User: The target is an ABM domain-containing protein from Pseudomonas: MLKLAINTIELQAQMDDDLHMEILSLLNRIKRISPHCVKYNLTPNTSSDGWIIKFTWLDTASMRNHFSSESLQALLTLLVSRCSKLYFEETFSTLE
The starting binder is a nanobody: QVQLVESGGGSVQAGGSLRLSCAASGSTSSIKAMAWFRQAPGKGREGVAVISSSTSYADAVKGRFTISQDNAKNTLYLQMNSLKPEDTAMYYCAALNFSFFFGWDIFERTARYWGQGTQVTVSS

Folding the sequences together gives this model.
Amino acid sequence: MLKLAINTIELQAQMDDDLHMEILSLLNRIKRISPHCVKYNLTPNTSSDGWIIKFTWLDTASMRNHFSSESLQALLTLLVSRCSKLYFEETFSTLE
Amino acid sequence: QVQLVESGGGSVQAGGSLRLSCAASGSTSSIKAMAWFRQAPGKGREGVAVISSSTSYADAVKGRFTISQDNAKNTLYLQMNSLKPEDTAMYYCAALNFSFFFGWDIFERTARYWGQGTQVTVSS
């Protein structure tokens, strides 16, 4: 049973088209340049301004190498400036 | 859900020492980093000490304060030595579900859990 590392960012922001595209551009860059990043998702939460970003990694080491990356720092700088709430979480998921 | 409860605050004369405790309960396995923040009357809340993959301290407290934790008891500590009147503040315990320290501002903005605070008063 394969255990994947999950990095989740829960945010609240007034998501206009420009912000949405800026976030997607940064997420795509992270996926493109990061070894062993399996996928990412940006999905609305149930609240009107709530969103969830989820990165899935093959292993914990790949996820943690991402934490020190310039691409994550760029994403966080954007989110801190535009979001009213931010929460980070590390978890695991099983592929089945 | 996680609850954080601070204790150990009180009044002490300058030069004295106090040890703050923060007991974590609930689903504590999700906690990846913990920190102490403080807020003096009429001022904004500021970071004091953080423990994650490493430890960091605010410049104002380096060499005087020591953060530590007891994982078996899910308890965070702050040993405060050589206390000054400037250290007078409400001290808060905070926790987040993320292991990397991106700085005080990001920690404060992303901390999932906060305690209610414990008052420290240092008289001259």
Where do they meet?

Reply: The modelled site spans a helical stretch of the target, from R64 to V80, and a strand, from S84 to E90. The nanobody reaches it with CDR3. Binder F98, F100 and F102 all lie against target F67, while N97 and S99 hydrogen-bond to target E90. Further along, binder R109 meets target V80 and C83, and T110 and R112 rest on the strand.

Numbering is sequential along each chain and follows no antibody scheme. However plausible, the structures and binding effects described here are computed, not measured.

User: What does the binder mutation F98Y do?

Reply: It gives a predicted gain and becomes the parent sequence, the best design so far, on which the next candidate is built and against which it is judged. F98 touches target F67, F88 and E90, and tyrosine keeps the latter two. Its hydroxyl may suit this partly polar edge, but no new hydrogen bond appears to explain the gain.

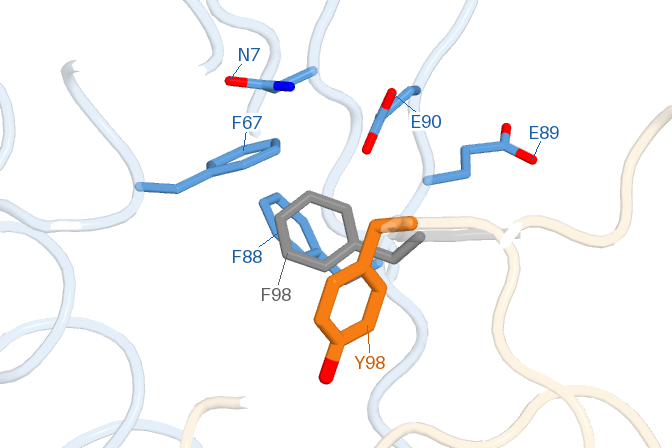
F98Y near target F67, F88 and E90, with the old side chain gray, the new one orange and target residues blue. These views use one predicted model apiece and draw its polar contacts as dashes; the text goes by what most predictions agree on, which may be fewer bonds.

User: How does F102Q fare?

Reply: It scores far below the parent sequence. Binder F102 sits among target F67, L72, L76 and F88, whereas the glutamine candidate has no reliable placement. A polar amide is probably a poor substitute for a ring in such a greasy patch.

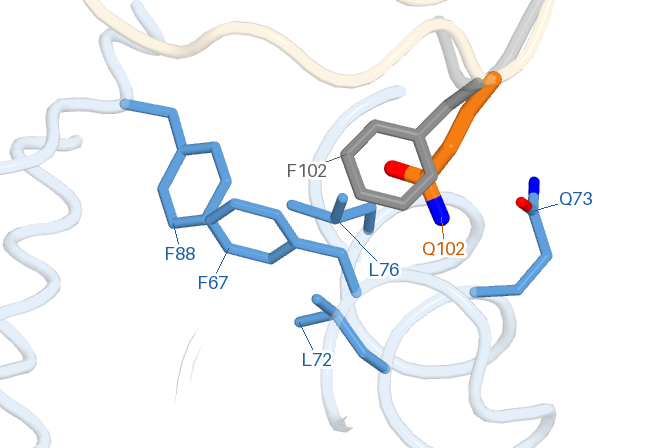
F102Q laid onto the earlier design's pose, beside target F67, L72, L76 and F88.

User: And S99R?

Reply: The predicted loss is large. Binder S99 hydrogen-bonds to target R64 and E90 in the parent sequence, and its backbone also bonds to E90. With arginine, the binding arrangement becomes uncertain. A long, positive side chain may crowd this spot and repel R64.

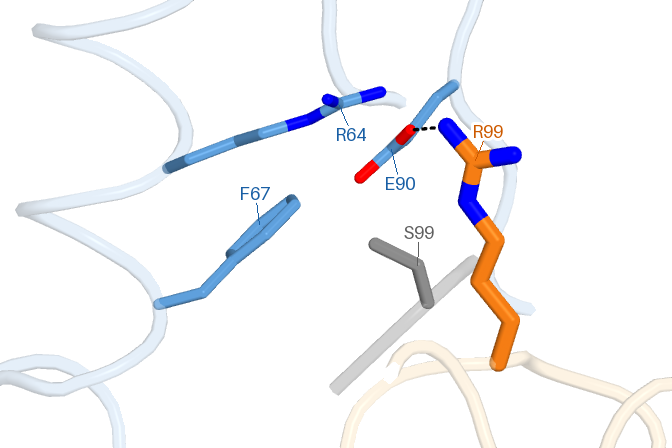
S99R with target R64, F67 and E90.

User: What about F100G+R109Y?

Reply: The pair underperforms in silico, and no dependable pose emerges. Glycine removes the ring that rests on target F67 and S68. Tyrosine replaces an arginine that lies against target V80 and hydrogen-bonds to the backbone of V80 and C83. Either mutation could be responsible.

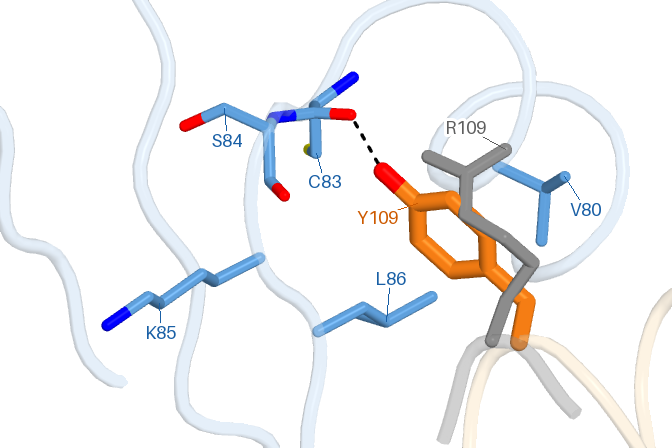
R109Y, one mutation of the pair, near target V80, C83 and L86.

User: What happens with R109I alone?

Reply: The modelled interaction gets weaker. Isoleucine still touches target V80 and also reaches L86, but its side chain cannot make arginine's hydrogen bonds to the target backbone. The added hydrophobic contact apparently does not make up for them.

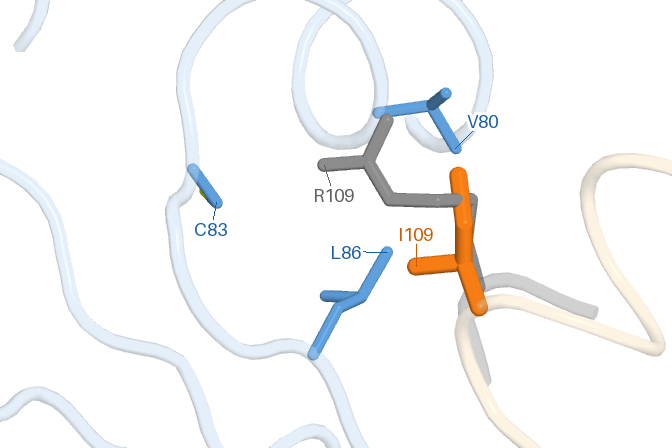
R109I beside target V80, C83 and L86.

User: How about S99R+F102G?

Reply: This candidate is predicted to be very harmful and cannot be placed with confidence. It gives up both serine's bonds to target R64 and E90 and the ring in the patch around target L72 and L76. S99R alone already causes a large loss, so the cost of F102G cannot be separated out.

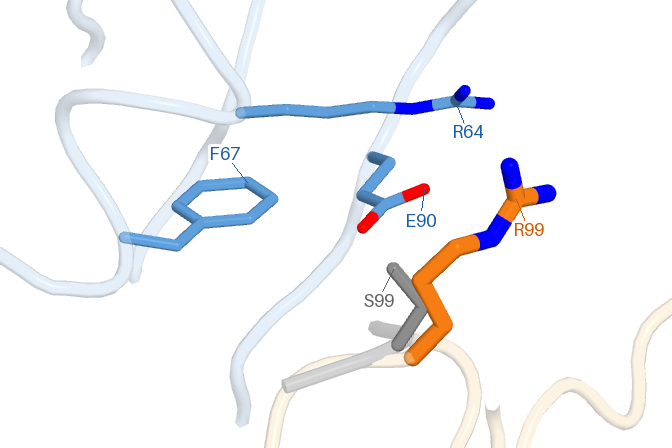
The S99R mutation of this pair, with target R64, F67 and E90.

User: What does S99E do?

Reply: It scores below the parent sequence. Glutamate forms a salt bridge with target R64 and keeps the backbone bond to E90, while binder F102 gains contact and a backbone hydrogen bond with target Q73. However, serine's side-chain bond to E90 is gone, and two acidic residues now sit close together. Since both charges lose here, a small, neutral group seems better suited to bridging R64 and E90.

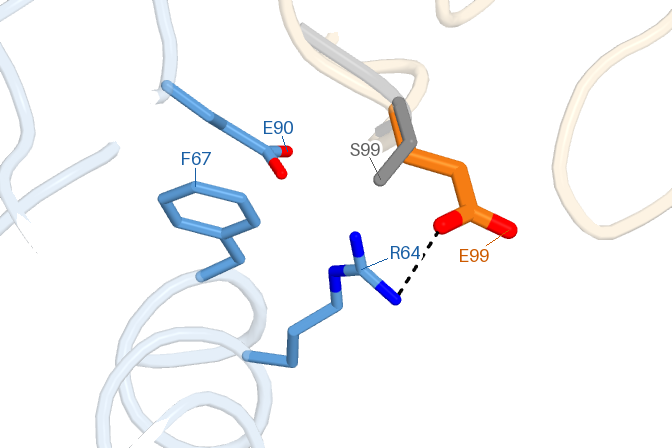
S99E among target R64, F67 and E90.

User: And Y98G+F100Y?

Reply: Together they outperform the parent sequence in silico, and both are carried forward. Glycine only grazes target F88 and E90, where Y98 was in close contact. The ring at binder position 100 shifts from target F67 and S68 to F67, L76 and F88.

Elsewhere, binder F102 trades target F88 for S68, and R109 loses its bond to target C83. Binder K32, in CDR1, now touches target E90, though it also nears the like-charged R64. Glycine may let the loop seat residue 100 in the hydrophobic patch, but this candidate alone cannot assign the credit.

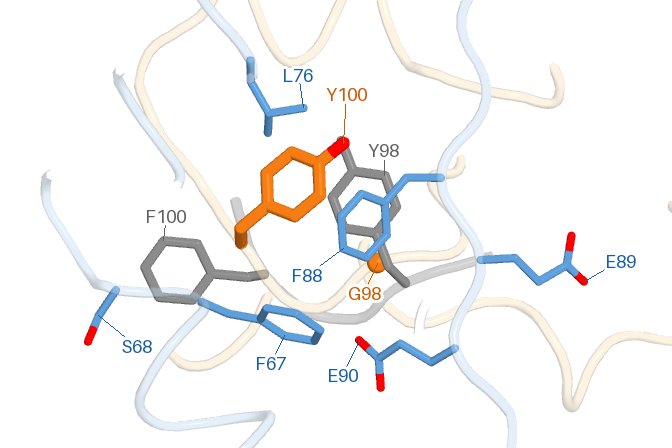
Y98G+F100Y with target F67, S68, L76, F88 and E90.

User: What if Y100F restores the phenylalanine?

Reply: The modelled interaction gets stronger, making this the parent sequence. Both rings touch target F67, L76 and F88, so the hydroxyl may simply be unwelcome among nonpolar neighbours. This candidate differs from the earlier F98Y design only by Y98G, which points to glycine as the helpful half of the previous pair.

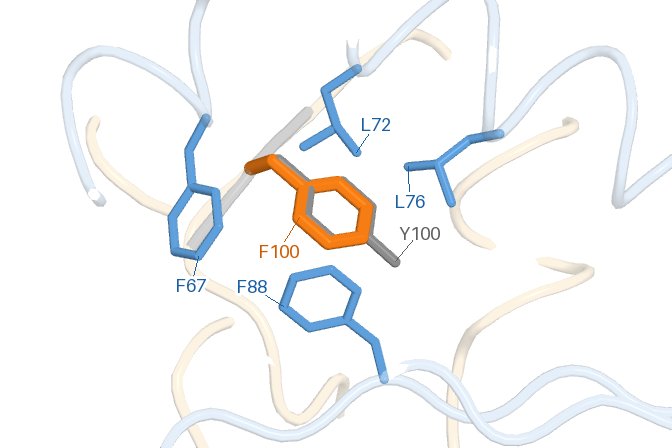
Y100F among target F67, L72, L76 and F88.

User: How does N97G compare?

Reply: It brings a predicted loss. The backbone hydrogen bond with target E90 survives, but asparagine's contact and hydrogen bond with target E89 disappear. The loop also shifts: among other changes, binder G98 gains a backbone bond with target F88, while F100 leaves target L76 and binder K32 leaves E90. Asparagine probably helps align the loop along the strand.

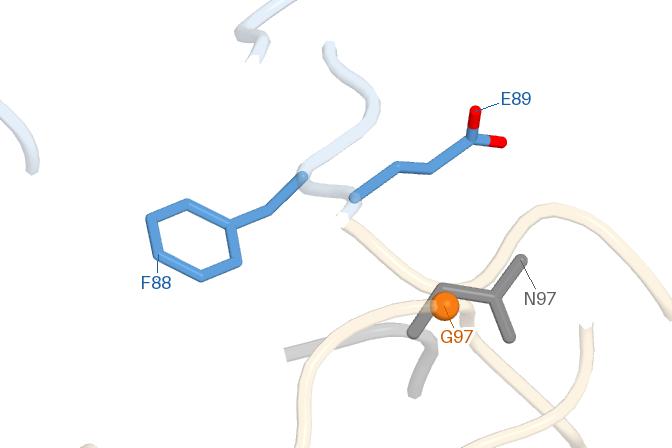
N97G next to target F88 and E89.

User: What is the effect of R109K?

Reply: It is predicted to be harmful. Lysine stays against target V80 but lacks arginine's bonds to the backbone of V80 and C83, and binder F102 loses touch with target S68. Positive charge alone seems insufficient, perhaps because arginine's branched tip can reach neighbouring carbonyls at once.

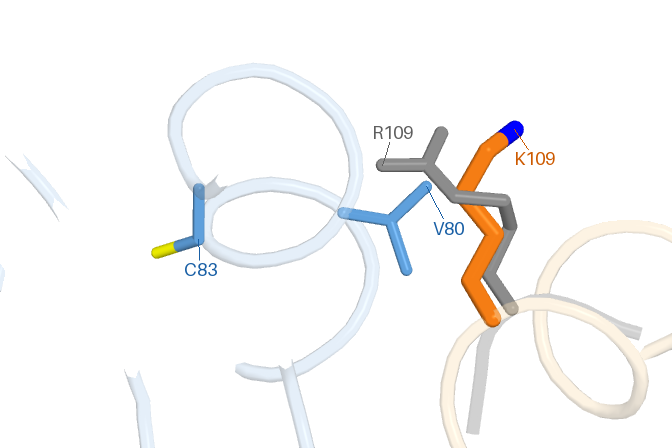
R109K beside target V80 and C83.

User: And A111Y?

Reply: It underperforms by a wide margin in silico. Binder A111, in CDR3, has no consistent contact with the target, and the tyrosine candidate has no trustworthy pose, so contacts do not explain the result. A bulky ring might disturb the loop's own shape.

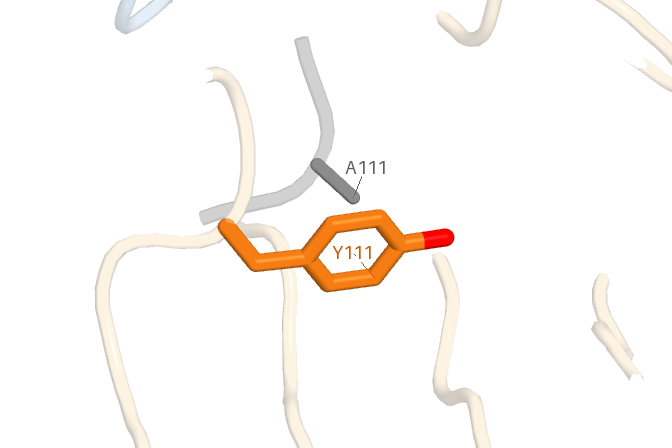
A111Y, with no target residue close enough to be drawn.

User: What comes of G98T+R109P?

Reply: A large predicted loss, with the complex left poorly defined. Threonine puts a branched side chain where glycine only skims target F88 and E90. Proline removes arginine's bonds to target V80 and C83 and restricts the binder's backbone. Both could distort CDR3, and their effects cannot be separated.

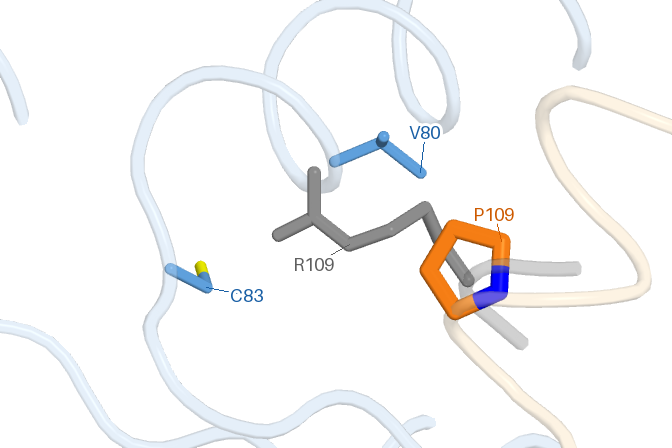
R109P, from this pair, near target V80 and C83.

User: How does K32N+R109K do?

Reply: It scores far below the parent sequence. Asparagine loses binder K32's contact with target E90, while K109 touches target V80 and L86 and keeps only the backbone bond to C83. Binder N97 loses its hydrogen bond to target E89, and S99 and F100 lose target F67 and L76, respectively. New contacts with target S68, Q73 and E90 do not compensate. R109K alone costs less, suggesting that K32N adds to the damage.

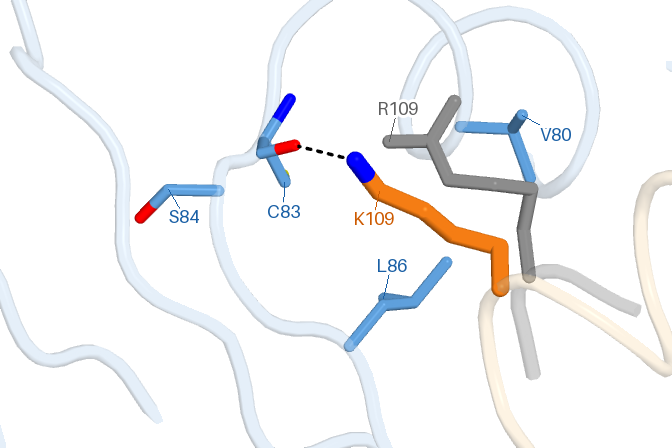
The R109K mutation of this pair, with target V80, C83, S84 and L86.

User: What about K32S by itself?

Reply: The modelled interaction gets much weaker. Serine makes no lasting contact with target E90, and again binder N97 loses its bond to target E89 and S99 comes away from target F67. Lysine's length and positive charge may hold CDR1 near the acidic end of the strand and steady the neighbouring CDR3 contacts.

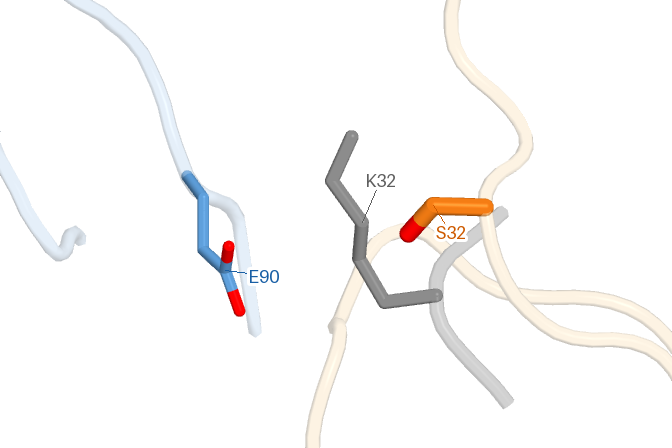
K32S near target E90.

User: And R109H?

Reply: Histidine is predicted to be very harmful, and the binder's position becomes uncertain. Being shorter and mostly uncharged, it probably cannot reproduce arginine's bonds to the backbone of target V80 and C83.

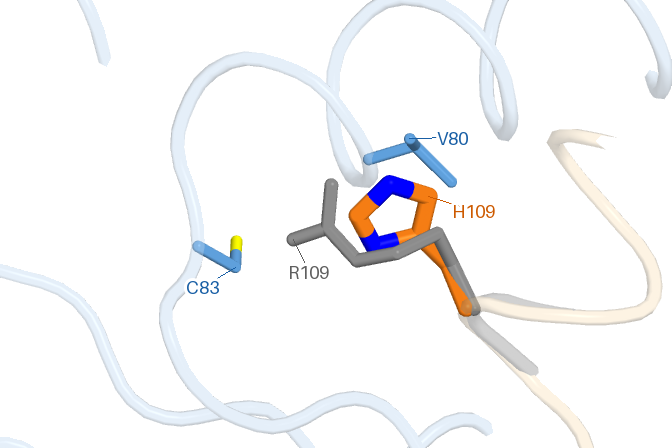
R109H laid onto the earlier design's pose, beside target V80 and C83.

User: What does F102I change?

Reply: It underperforms the parent sequence in silico. Binder F102 spreads across target F67, S68, L72, Q73 and L76, whereas isoleucine reaches only L72 and Q73. Taken with F102Q, this suggests that the position needs a broad ring as well as hydrophobic character.

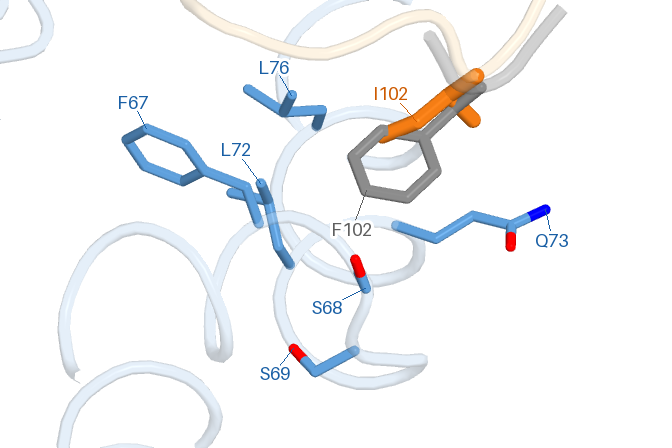
F102I with target F67, S68, L72, Q73 and L76.

User: How does G103N fare?

Reply: It is predicted to be helpful and joins the parent sequence. Glycine at this CDR3 position has no stable target contact, and asparagine only brushes target Q73. So faint a contact does not explain the gain, though an effect on loop shape is possible.

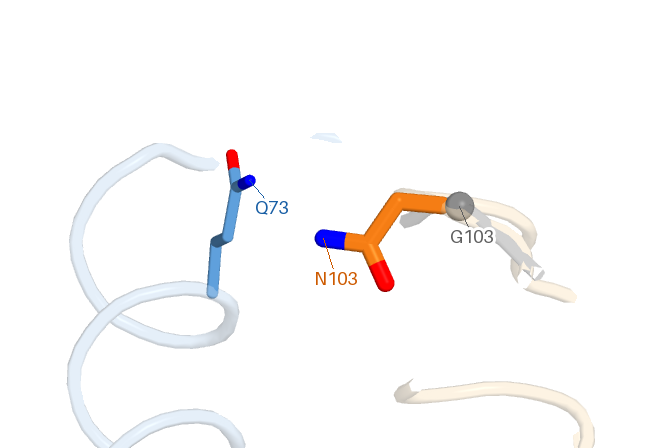
G103N near target Q73.

User: And N103T+I106V?

Reply: The pair produces a large predicted loss. Threonine grazes target Q73 as asparagine does, and valine, also in CDR3, touches target L76 as isoleucine does, so the contacts offer no clear cause. Threonine's branching might strain the loop, or the smaller valine might fill its space less well, but neither mutation is isolated.

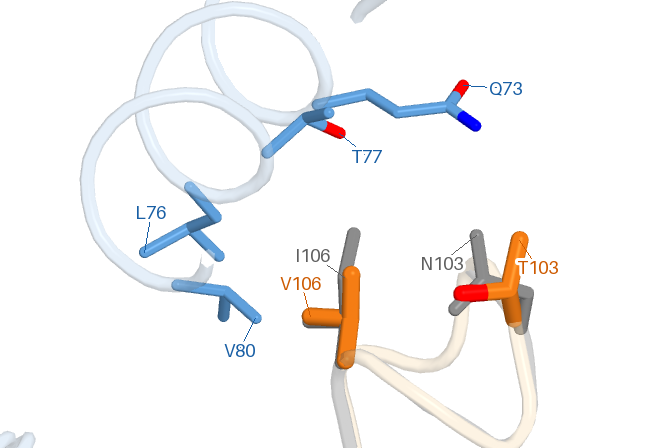
N103T+I106V with target Q73, L76, T77 and V80.

User: Which design comes out best overall?

Reply: The candidate that adds G103N: QVQLVESGGGSVQAGGSLRLSCAASGSTSSIKAMAWFRQAPGKGREGVAVISSSTSYADAVKGRFTISQDNAKNTLYLQMNSLKPEDTAMYYCAALNGSFFFNWDIFERTARYWGQGTQVTVSS

Its net difference from the start is F98G+G103N, since position 98 passes through tyrosine and position 100 returns to phenylalanine. It scores far above the starting design, and its interface is predicted with confidence.

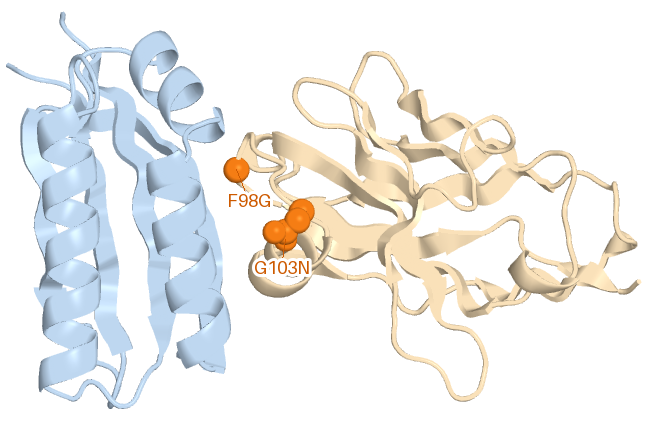
The whole final complex, with the target pale blue, the binder pale orange and side chains that differ from the start as orange spheres.

User: What does this target want from a binder?

Reply: The predictions favor a hydrophobic centre with specific polar contacts on either side. In the centre, binder F100 covers target F67, L76 and F88, F102 lies along target S68, L72, Q73 and L76, and I106 adds contact with L76. Phenylalanine is the preferred side chain among those tried at 100 and 102.

On one side, they favor a long, positive K32 against target E90, N97 hydrogen-bonding to target E89, and a small, neutral S99 between target R64 and E90. On the other, they favor arginine at 109 for the backbone of target V80 and C83. Binder T110 touches target L86, and R112 touches target Y87 and forms a salt bridge with E89, though neither position is varied. Glycine at 98 and asparagine at 103 are favored despite little direct contact, possibly through loop shape.

The predictions argue against a charge at 99, a shorter residue at 32, removing the side chain at 97 or the ring at 102, replacing R109, adding a bulky ring at 111, and combining N103T with I106V.